# Tuning an antibody against a clam barrier-to-autointegration factor-like protein

The target is a barrier-to-autointegration factor-like protein from Mercenaria mercenaria: MPSKKVKKFASEPVGNKHVSEVGGIGEKFGKQLEEEDYEYAKDLLIEFMRLGETERRFKRFLGKLLPRANTKHIQDCYESVAGWCDNYPKEKYLLLYPKHESEE

The starting binder is an antibody Fv: VH: EVQLVESGGGLVQPGRSLRLSCAASGFVLGYQDMHWVRQVPGKGLEWVSGIEAIDGSTGYVKSVKGRFTISRDNAKNSLYLQMNSLRAEDTALYYCVKQMLTSTSRLGLESWGQGTLVTVSS VL: DIQMTQSPSTLSASVGDRVTITCRASQSVSNHLAWYQQKPGKAPKFLIYKAKKLKRGTPSRFSGSGDGTEFSLTISSLQPDDFATYYCLEYLKEPLTFGQGTKVEIK

The two are predicted to dock like this:
Amino acid sequence: MPSKKVKKFASEPVGNKHVSEVGGIGEKFGKQLEEEDYEYAKDLLIEFMRLGETERRFKRFLGKLLPRANTKHIQDCYESVAGWCDNYPKEKYLLLYPKHESEE
Amino acid sequence: EVQLVESGGGLVQPGRSLRLSCAASGFVLGYQDMHWVRQVPGKGLEWVSGIEAIDGSTGYVKSVKGRFTISRDNAKNSLYLQMNSLRAEDTALYYCVKQMLTSTSRLGLESWGQGTLVTVSS
Amino acid sequence: DIQMTQSPSTLSASVGDRVTITCRASQSVSNHLAWYQQKPGKAPKFLIYKAKKLKRGTPSRFSGSGDGTEFSLTISSLQPDDFATYYCLEYLKEPLTFGQGTKVEIK
Repeated sequence: MPSKKVKKFASEPVGNKHVSEVGGIGEKFGKQLEEEDYEYAKDLLIEFMRLGETERRFKRFLGKLLPRANTKHIQDCYESVAGWCDNYPKEKYLLLYPKHESEE
Repeated sequence: EVQLVESGGGLVQPGRSLRLSCAASGFVLGYQDMHWVRQVPGKGLEWVSGIEAIDGSTGYVKSVKGRFTISRDNAKNSLYLQMNSLRAEDTALYYCVKQMLTSTSRLGLESWGQGTLVTVSS
Repeated sequence: DIQMTQSPSTLSASVGDRVTITCRASQSVSNHLAWYQQKPGKAPKFLIYKAKKLKRGTPSRFSGSGDGTEFSLTISSLQPDDFATYYCLEYLKEPLTFGQGTKVEIK
């Protein structure tokens, strides 16, 4: 049964949403992902696509980065990214184009 | 899990050609920035060529530009290096490498194969 | 093209020593600097990126410092597994440029 947060995430454009807006990812797990360079929700979407949109590969990836996340957290995150990709099939492809901003 | 397996190396005479292959698994190769890096045995590392995710823009080190061509085949999830007009100084172990990328940044060279040896000798 | 100069070329040390390796860029690379460890017959192992940030799995005895043109890799207490050759890499722009390497060997 998907949570309100999962449904909301999957039904809206992702833009520059912080990674903590992804279902299953609260402020604490969001900071952990940010420390691993997954600051934005789109970073998880890109990783999901780069793993071939594969549930097993994505959940393994999350488990390594978030060792304290339980199965509900992992499932909600997966459902958020998979649901979004199902709802935005053209937009997901655009996320894979690297942004060439070298002002850092 | 990410795996990169290079092949196609061997012993060739100067002026000849070789084609290196890199079979990727555990990820979609065409969605990543990919590179070839070489290392003369017992010596340092040299970046040779790269190909960008999606649009496939390529780059080359000056010493190989015009002689080497990087390419990929997304259906086979494979990366290639066509090496023409080989010279003795091209002798090296050639690594296939996946770059670490975020939505906003290119980062370091994250995953490496074990390399394939190219020896260019008379 | 950016030139990367490592020093020293070779470093003799004992287990437990604090070891520091330096990398200098010919022009600013901001924090676009990575460190690699390589043992004979193996591919380089990715240790640090963004000059200071440990890749997941890198032991905490490793640390990076610097920005711009001067960078250091420090091993706070050298372990037997740390005898290897270390390389810095700038990844700001192509051509990507490695330092020439620093071999850390047993004293």

H: and L: mark the heavy and light chains, and residues without a prefix are the target's. Numbering is sequential along each chain.

The site spans helices and loops. CDR-H1 meets Met49, Arg50 and Leu96, CDR-H2 lies against Leu96 and Tyr97, and CDR-H3 reaches Lys42, Asp43 and Arg50. Lysines in CDR-L2 face acidic Asp37.

All structures and outcomes here are computed, with nothing measured in a lab. Each round mutates the working design, meaning the best one so far.

## 1. Is H:D33L an affinity-maturing change?

Yes, predicted affinity improves. Neither aspartate nor leucine at this CDR-H1 position keeps steady contact with the target, so the benefit may be indirect, perhaps through loop shape. H:Leu33 joins the working design.

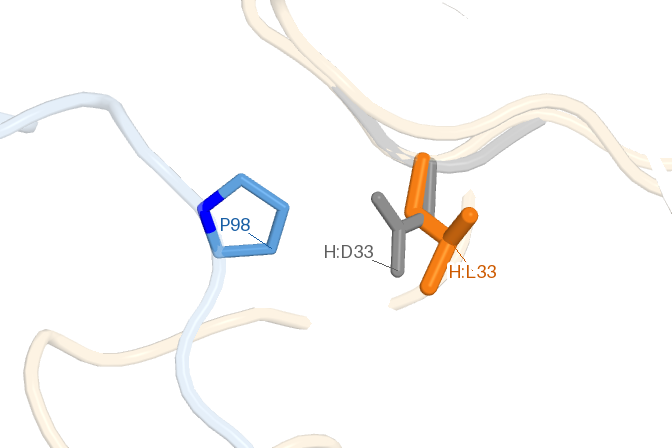
H:D33L near Pro98, with the old side chain gray, the new one orange and the target blue. Only one of the repeated predictions is pictured each time, with dashes for its possible hydrogen bonds; the text follows the consensus of the predictions, so the two can differ.

## 2. How does L:H32A change binding?

It leaves predicted binding about as it is. L:His32 in CDR-L1 hydrogen-bonds to Glu101, while alanine makes no lasting contact, suggesting that the bond is dispensable. The working design keeps histidine.

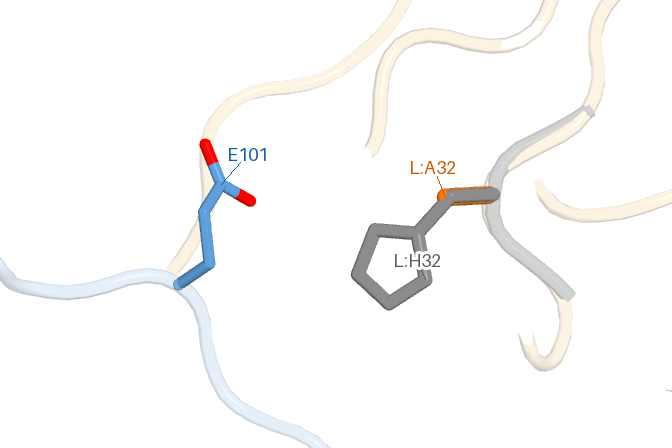
L:H32A beside Glu101.

## 3. Does H:A53L + H:I54F make the binder stickier?

No, it is modelled as less sticky. In CDR-H2, H:Ile54 rests against Leu96 and Tyr97, whereas phenylalanine holds only Tyr97. H:Leu53, like the alanine it replaces, just grazes the target, and H:Glu52 loses contact with Pro98. The bulkier pair may fit poorly, and neither is kept.

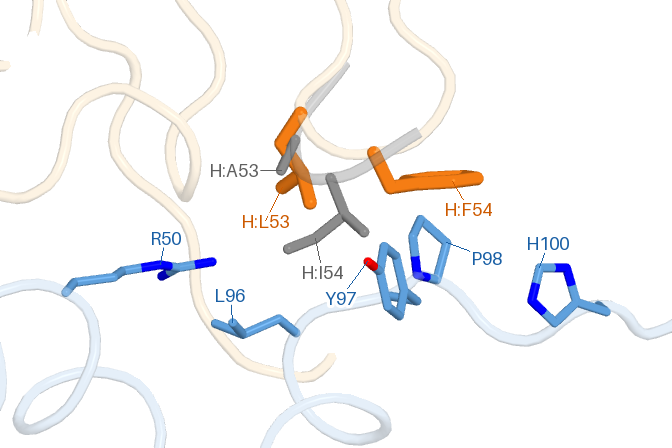
H:A53L + H:I54F with Leu96, Tyr97 and Pro98.

## 4. Would H:F27L + H:S103F give a stronger or weaker binder?

Weaker, by prediction. H:Ser103 in CDR-H3 sits against Lys42 and hydrogen-bonds to Asp43 through both backbone and side chain. Phenylalanine adds contact with Ile46 but sacrifices the side-chain bond, plausibly a poor trade. H:Leu27 remains on the fringe near Arg50 and Arg57, though it could share the blame. Both are dropped.

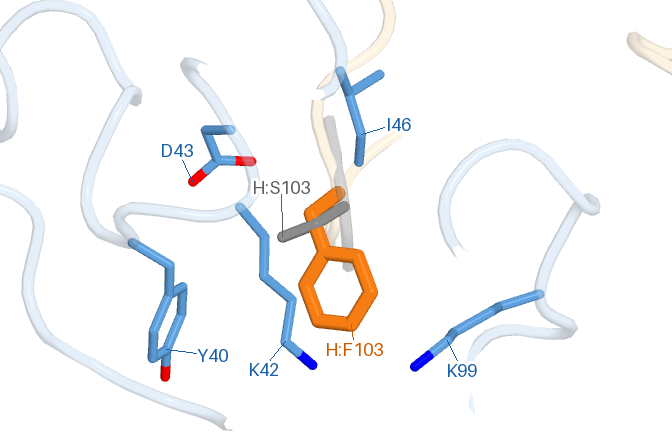
H:S103F with Lys42, Asp43 and Ile46.

## 5. Does H:Y31F + H:I54F help or hurt?

It hurts predicted binding and is set aside. H:Phe31 preserves tyrosine's contacts with Met49, Arg50 and Leu96. H:Phe54 again lets go of Leu96, and H:Glu52 of Pro98. The echo of round 3 casts suspicion on H:I54F, although it is not tested alone.

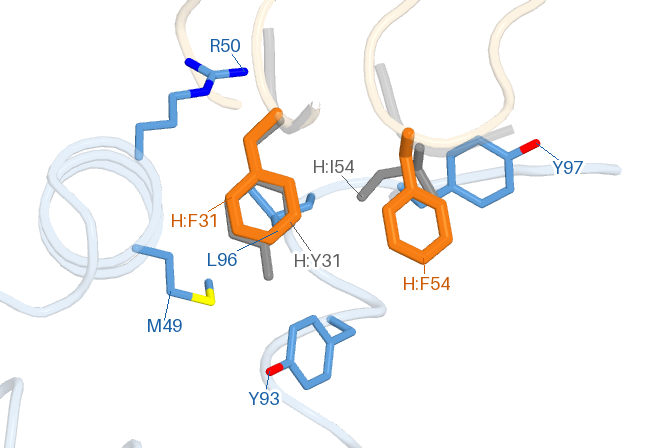
H:Y31F + H:I54F with Met49, Arg50, Leu96 and Tyr97.

## 6. Is the H:S105V variant a stronger binder?

No, it is expected to bind about as well, so serine stays. Valine has no hydroxyl and loses this CDR-H3 position's hydrogen bond and packing with Glu101. As in round 2, Glu101 looks optional. Contacts elsewhere also lapse, including H:Glu52 with Pro98, so that loss alone probably does not explain the earlier setbacks.

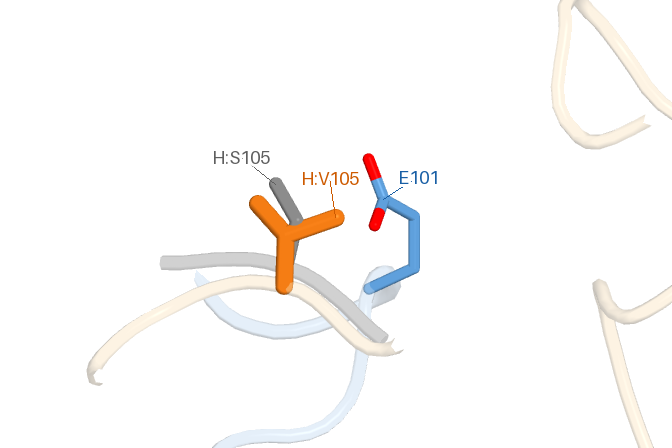
H:S105V beside Glu101.

## 7. Would H:G26Y + H:L107R count as affinity maturation?

Yes, computed affinity rises, and both enter the working design. H:Leu107 in CDR-H3 only brushes Asp37, while arginine lies against it and forms a salt bridge. H:Tyr26, like glycine, hardly reaches Leu51 and Arg57. Elsewhere, H:Thr104 gains Tyr40 and H:Leu101 stops packing against Arg50. Charge pairing is a tempting explanation, but either mutation could be responsible.

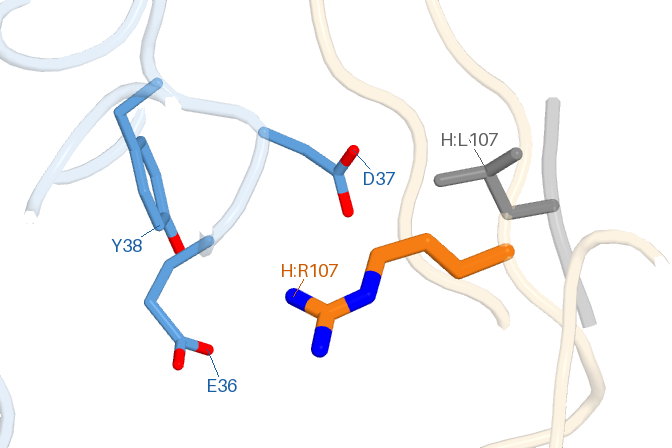
H:L107R with Glu36, Asp37 and Tyr38.

## 8. What does H:Q32Y + H:L101I do to binding?

It erodes predicted binding, and the pair is dropped. H:Tyr32 leans on Arg50 as glutamine does, and H:Ile101 retains the backbone hydrogen bond to that residue. H:Tyr26 even gains contact with Arg57. These contacts do not explain the decline.

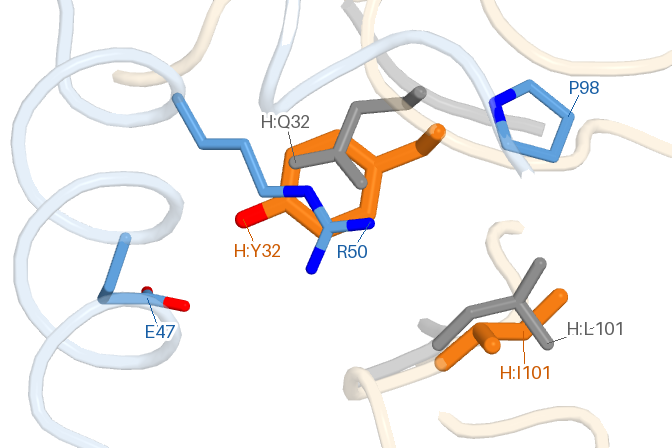
H:Q32Y + H:L101I with Glu47, Arg50 and Pro98.

## 9. Is the binder stickier with H:L101F + L:L92Y?

No, it is modelled as about equally sticky. H:Phe101 keeps the backbone bond to Arg50 and adds hydrophobic contact with Ile46, Leu96 and Pro98. In CDR-L3, L:Tyr92 meets Ser102, where leucine only skims Glu101. However, H:Tyr31 loses its backbone bond to Arg50, which may offset the extra packing. The working design is unchanged.

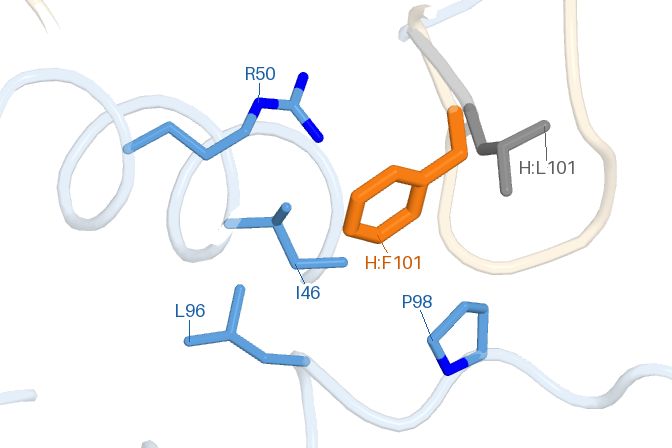
H:L101F among Ile46, Arg50, Leu96 and Pro98.

## 10. Is the binder stronger or weaker with H:A53P + H:R107L?

Stronger, the prediction says, and both are carried forward. H:Pro53 settles against Pro98, which alanine scarcely reaches, and its ring may steady CDR-H2. Restoring H:Leu107 removes the salt bridge to Asp37, where H:Met100 now takes over packing from H:Thr102. H:Leu101 also closes onto Arg50 and Pro98. The credit cannot be divided, but round 7's salt bridge appears unnecessary here.

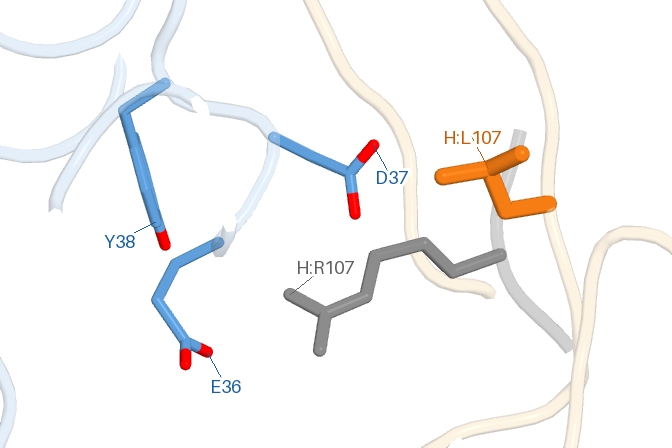
H:R107L with Glu36, Asp37 and Tyr38.

## 11. Does H:S105Q + H:L107P help or hurt?

It hurts predicted binding badly and is discarded. H:Ser105 only brushes Glu101, and glutamine brushes Asp37 instead. Proline loses H:Leu107's faint contact with Asp37. Although H:Glu52 and H:Thr102 regain contacts, H:Met100 leaves Asp37 and H:Leu101 leaves Pro98. Proline's restricted backbone may distort CDR-H3, though glutamine could contribute.

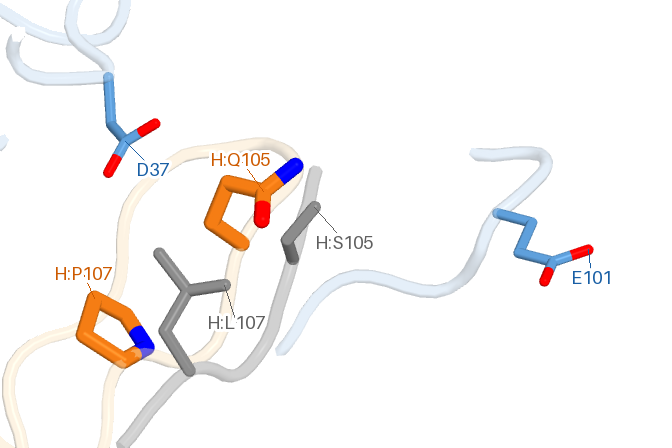
H:S105Q + H:L107P with Asp37 and Glu101.

## 12. Does H:Y31L + H:Q32F produce a stronger binder?

No, it is predicted to be far weaker. H:Leu31 retains Met49, Arg50 and Leu96 but misses Tyr93, which tyrosine reaches in the working design. H:Phe32 still rests on Arg50. Meanwhile H:Pro53 and H:Leu101 lose Pro98, and H:Met100 loses Asp37. The original pair may help seat the neighboring loops, and it stays.

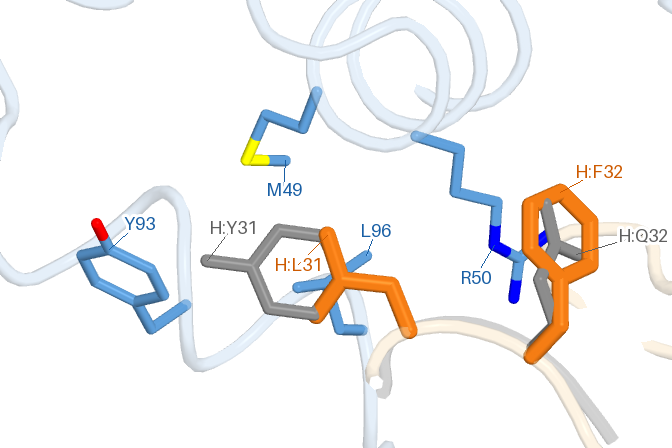
H:Y31L + H:Q32F with Met49, Arg50, Tyr93 and Leu96.

## 13. Does H:T102A + H:S103N mature affinity?

No, computed affinity falls sharply, and neither is kept. H:Asn103 still hydrogen-bonds to Asp43 but lacks serine's backbone bond and its contact with Lys42. H:Ala102 sits more snugly on Asp37 than threonine does, while H:Met100 loses Asp37 and H:Thr104 loses Tyr40. Together, the mutations seem to unseat this stretch of CDR-H3.

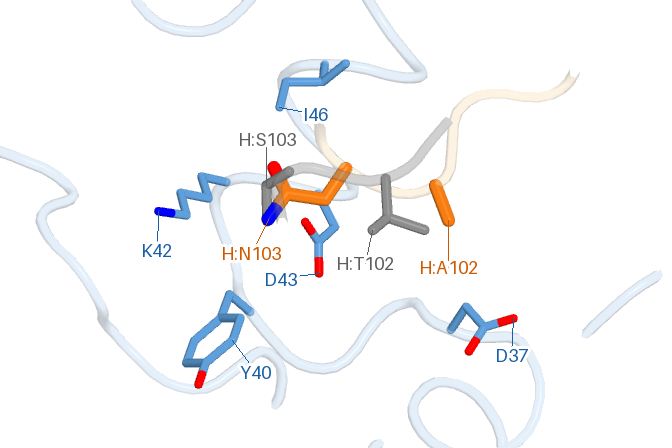
H:T102A + H:S103N with Asp37, Tyr40, Lys42 and Asp43.

## 14. How does H:S103Q alone affect binding?

It greatly erodes predicted binding, so serine remains. Glutamine keeps the Lys42 contact and the backbone bond to Asp43, and it adds Ile46, but the side-chain bond to Asp43 disappears. Being polar is apparently not enough: serine's short reach probably puts its hydroxyl just where the carboxylate can accept a hydrogen bond.

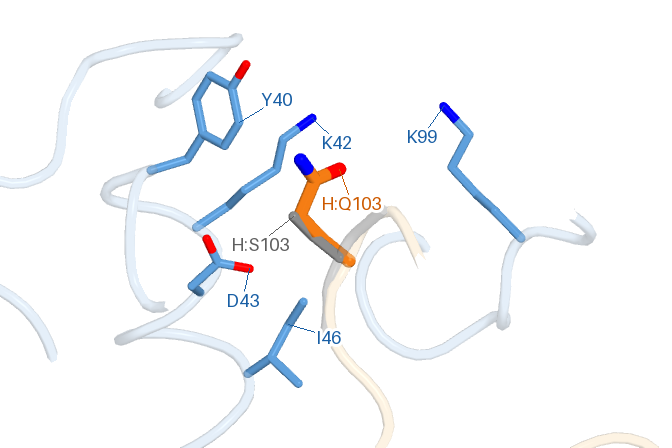
H:S103Q with Lys42, Asp43 and Ile46.

## 15. Does H:V28Q + H:S103F make the antibody stickier?

No, it is modelled as far less sticky and is not adopted. H:Gln28 preserves valine's packing and backbone bond with Arg50 and adds Gly52. H:Phe103 gains Ile46 and Lys99 but again forfeits the side-chain bond to Asp43. Given round 14, replacing serine is the likelier cause.

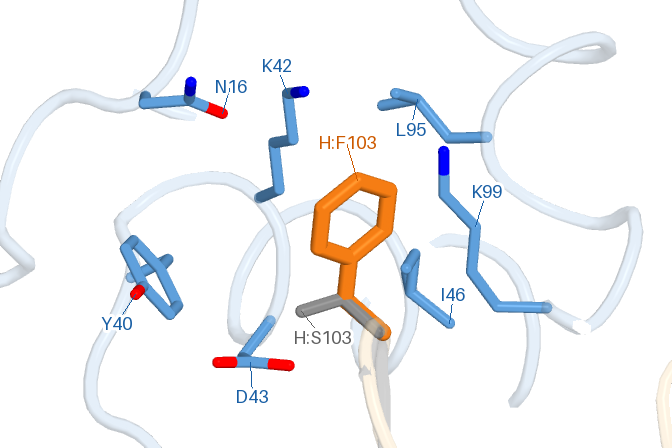
H:S103F with Lys42, Asp43, Ile46 and Lys99.

## What this target wants

The best design comes from round 10 and carries H:G26Y + H:D33L + H:A53P. Its predicted binding is far better than the starting antibody's, and its interface is modelled with confidence.

Its sequence is: VH: EVQLVESGGGLVQPGRSLRLSCAASYFVLGYQLMHWVRQVPGKGLEWVSGIEPIDGSTGYVKSVKGRFTISRDNAKNSLYLQMNSLRAEDTALYYCVKQMLTSTSRLGLESWGQGTLVTVSS VL: DIQMTQSPSTLSASVGDRVTITCRASQSVSNHLAWYQQKPGKAPKFLIYKAKKLKRGTPSRFSGSGDGTEFSLTISSLQPDDFATYYCLEYLKEPLTFGQGTKVEIK

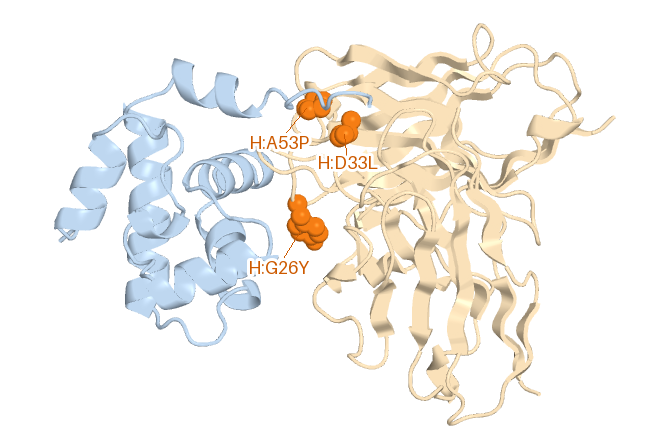
The final complex, with the target pale blue, the binder pale orange and side chains that differ from the start as orange spheres.

The predictions favor a binder that surrounds Arg50 with packing and backbone hydrogen bonds from H:Val28, H:Tyr31 and H:Leu101, supported by H:Gln32. An aromatic ring at H:31 appears useful for reaching Tyr93. The clearest preference is for small, hydroxyl-bearing H:Ser103 facing Asp43.

Along Leu96, Tyr97 and Pro98, they favor the compact hydrophobic pair H:Pro53 and H:Ile54. The acidic stretch from Glu35 to Asp37 is met by positively charged L:Lys50, L:Lys53 and L:Arg56, alongside L:Tyr49 and H:Met100, though no round tests these directly. Away from direct contact, leucine is preferred over aspartate at H:33.

The predictions argue against larger side chains at H:103 and, on the evidence of paired mutations only, against H:Phe54, H:Pro107 and aromatics at H:32. Bonds to Glu101 seem to matter little, and extra packing appears to be a poor substitute for a well-placed hydrogen bond to Asp43.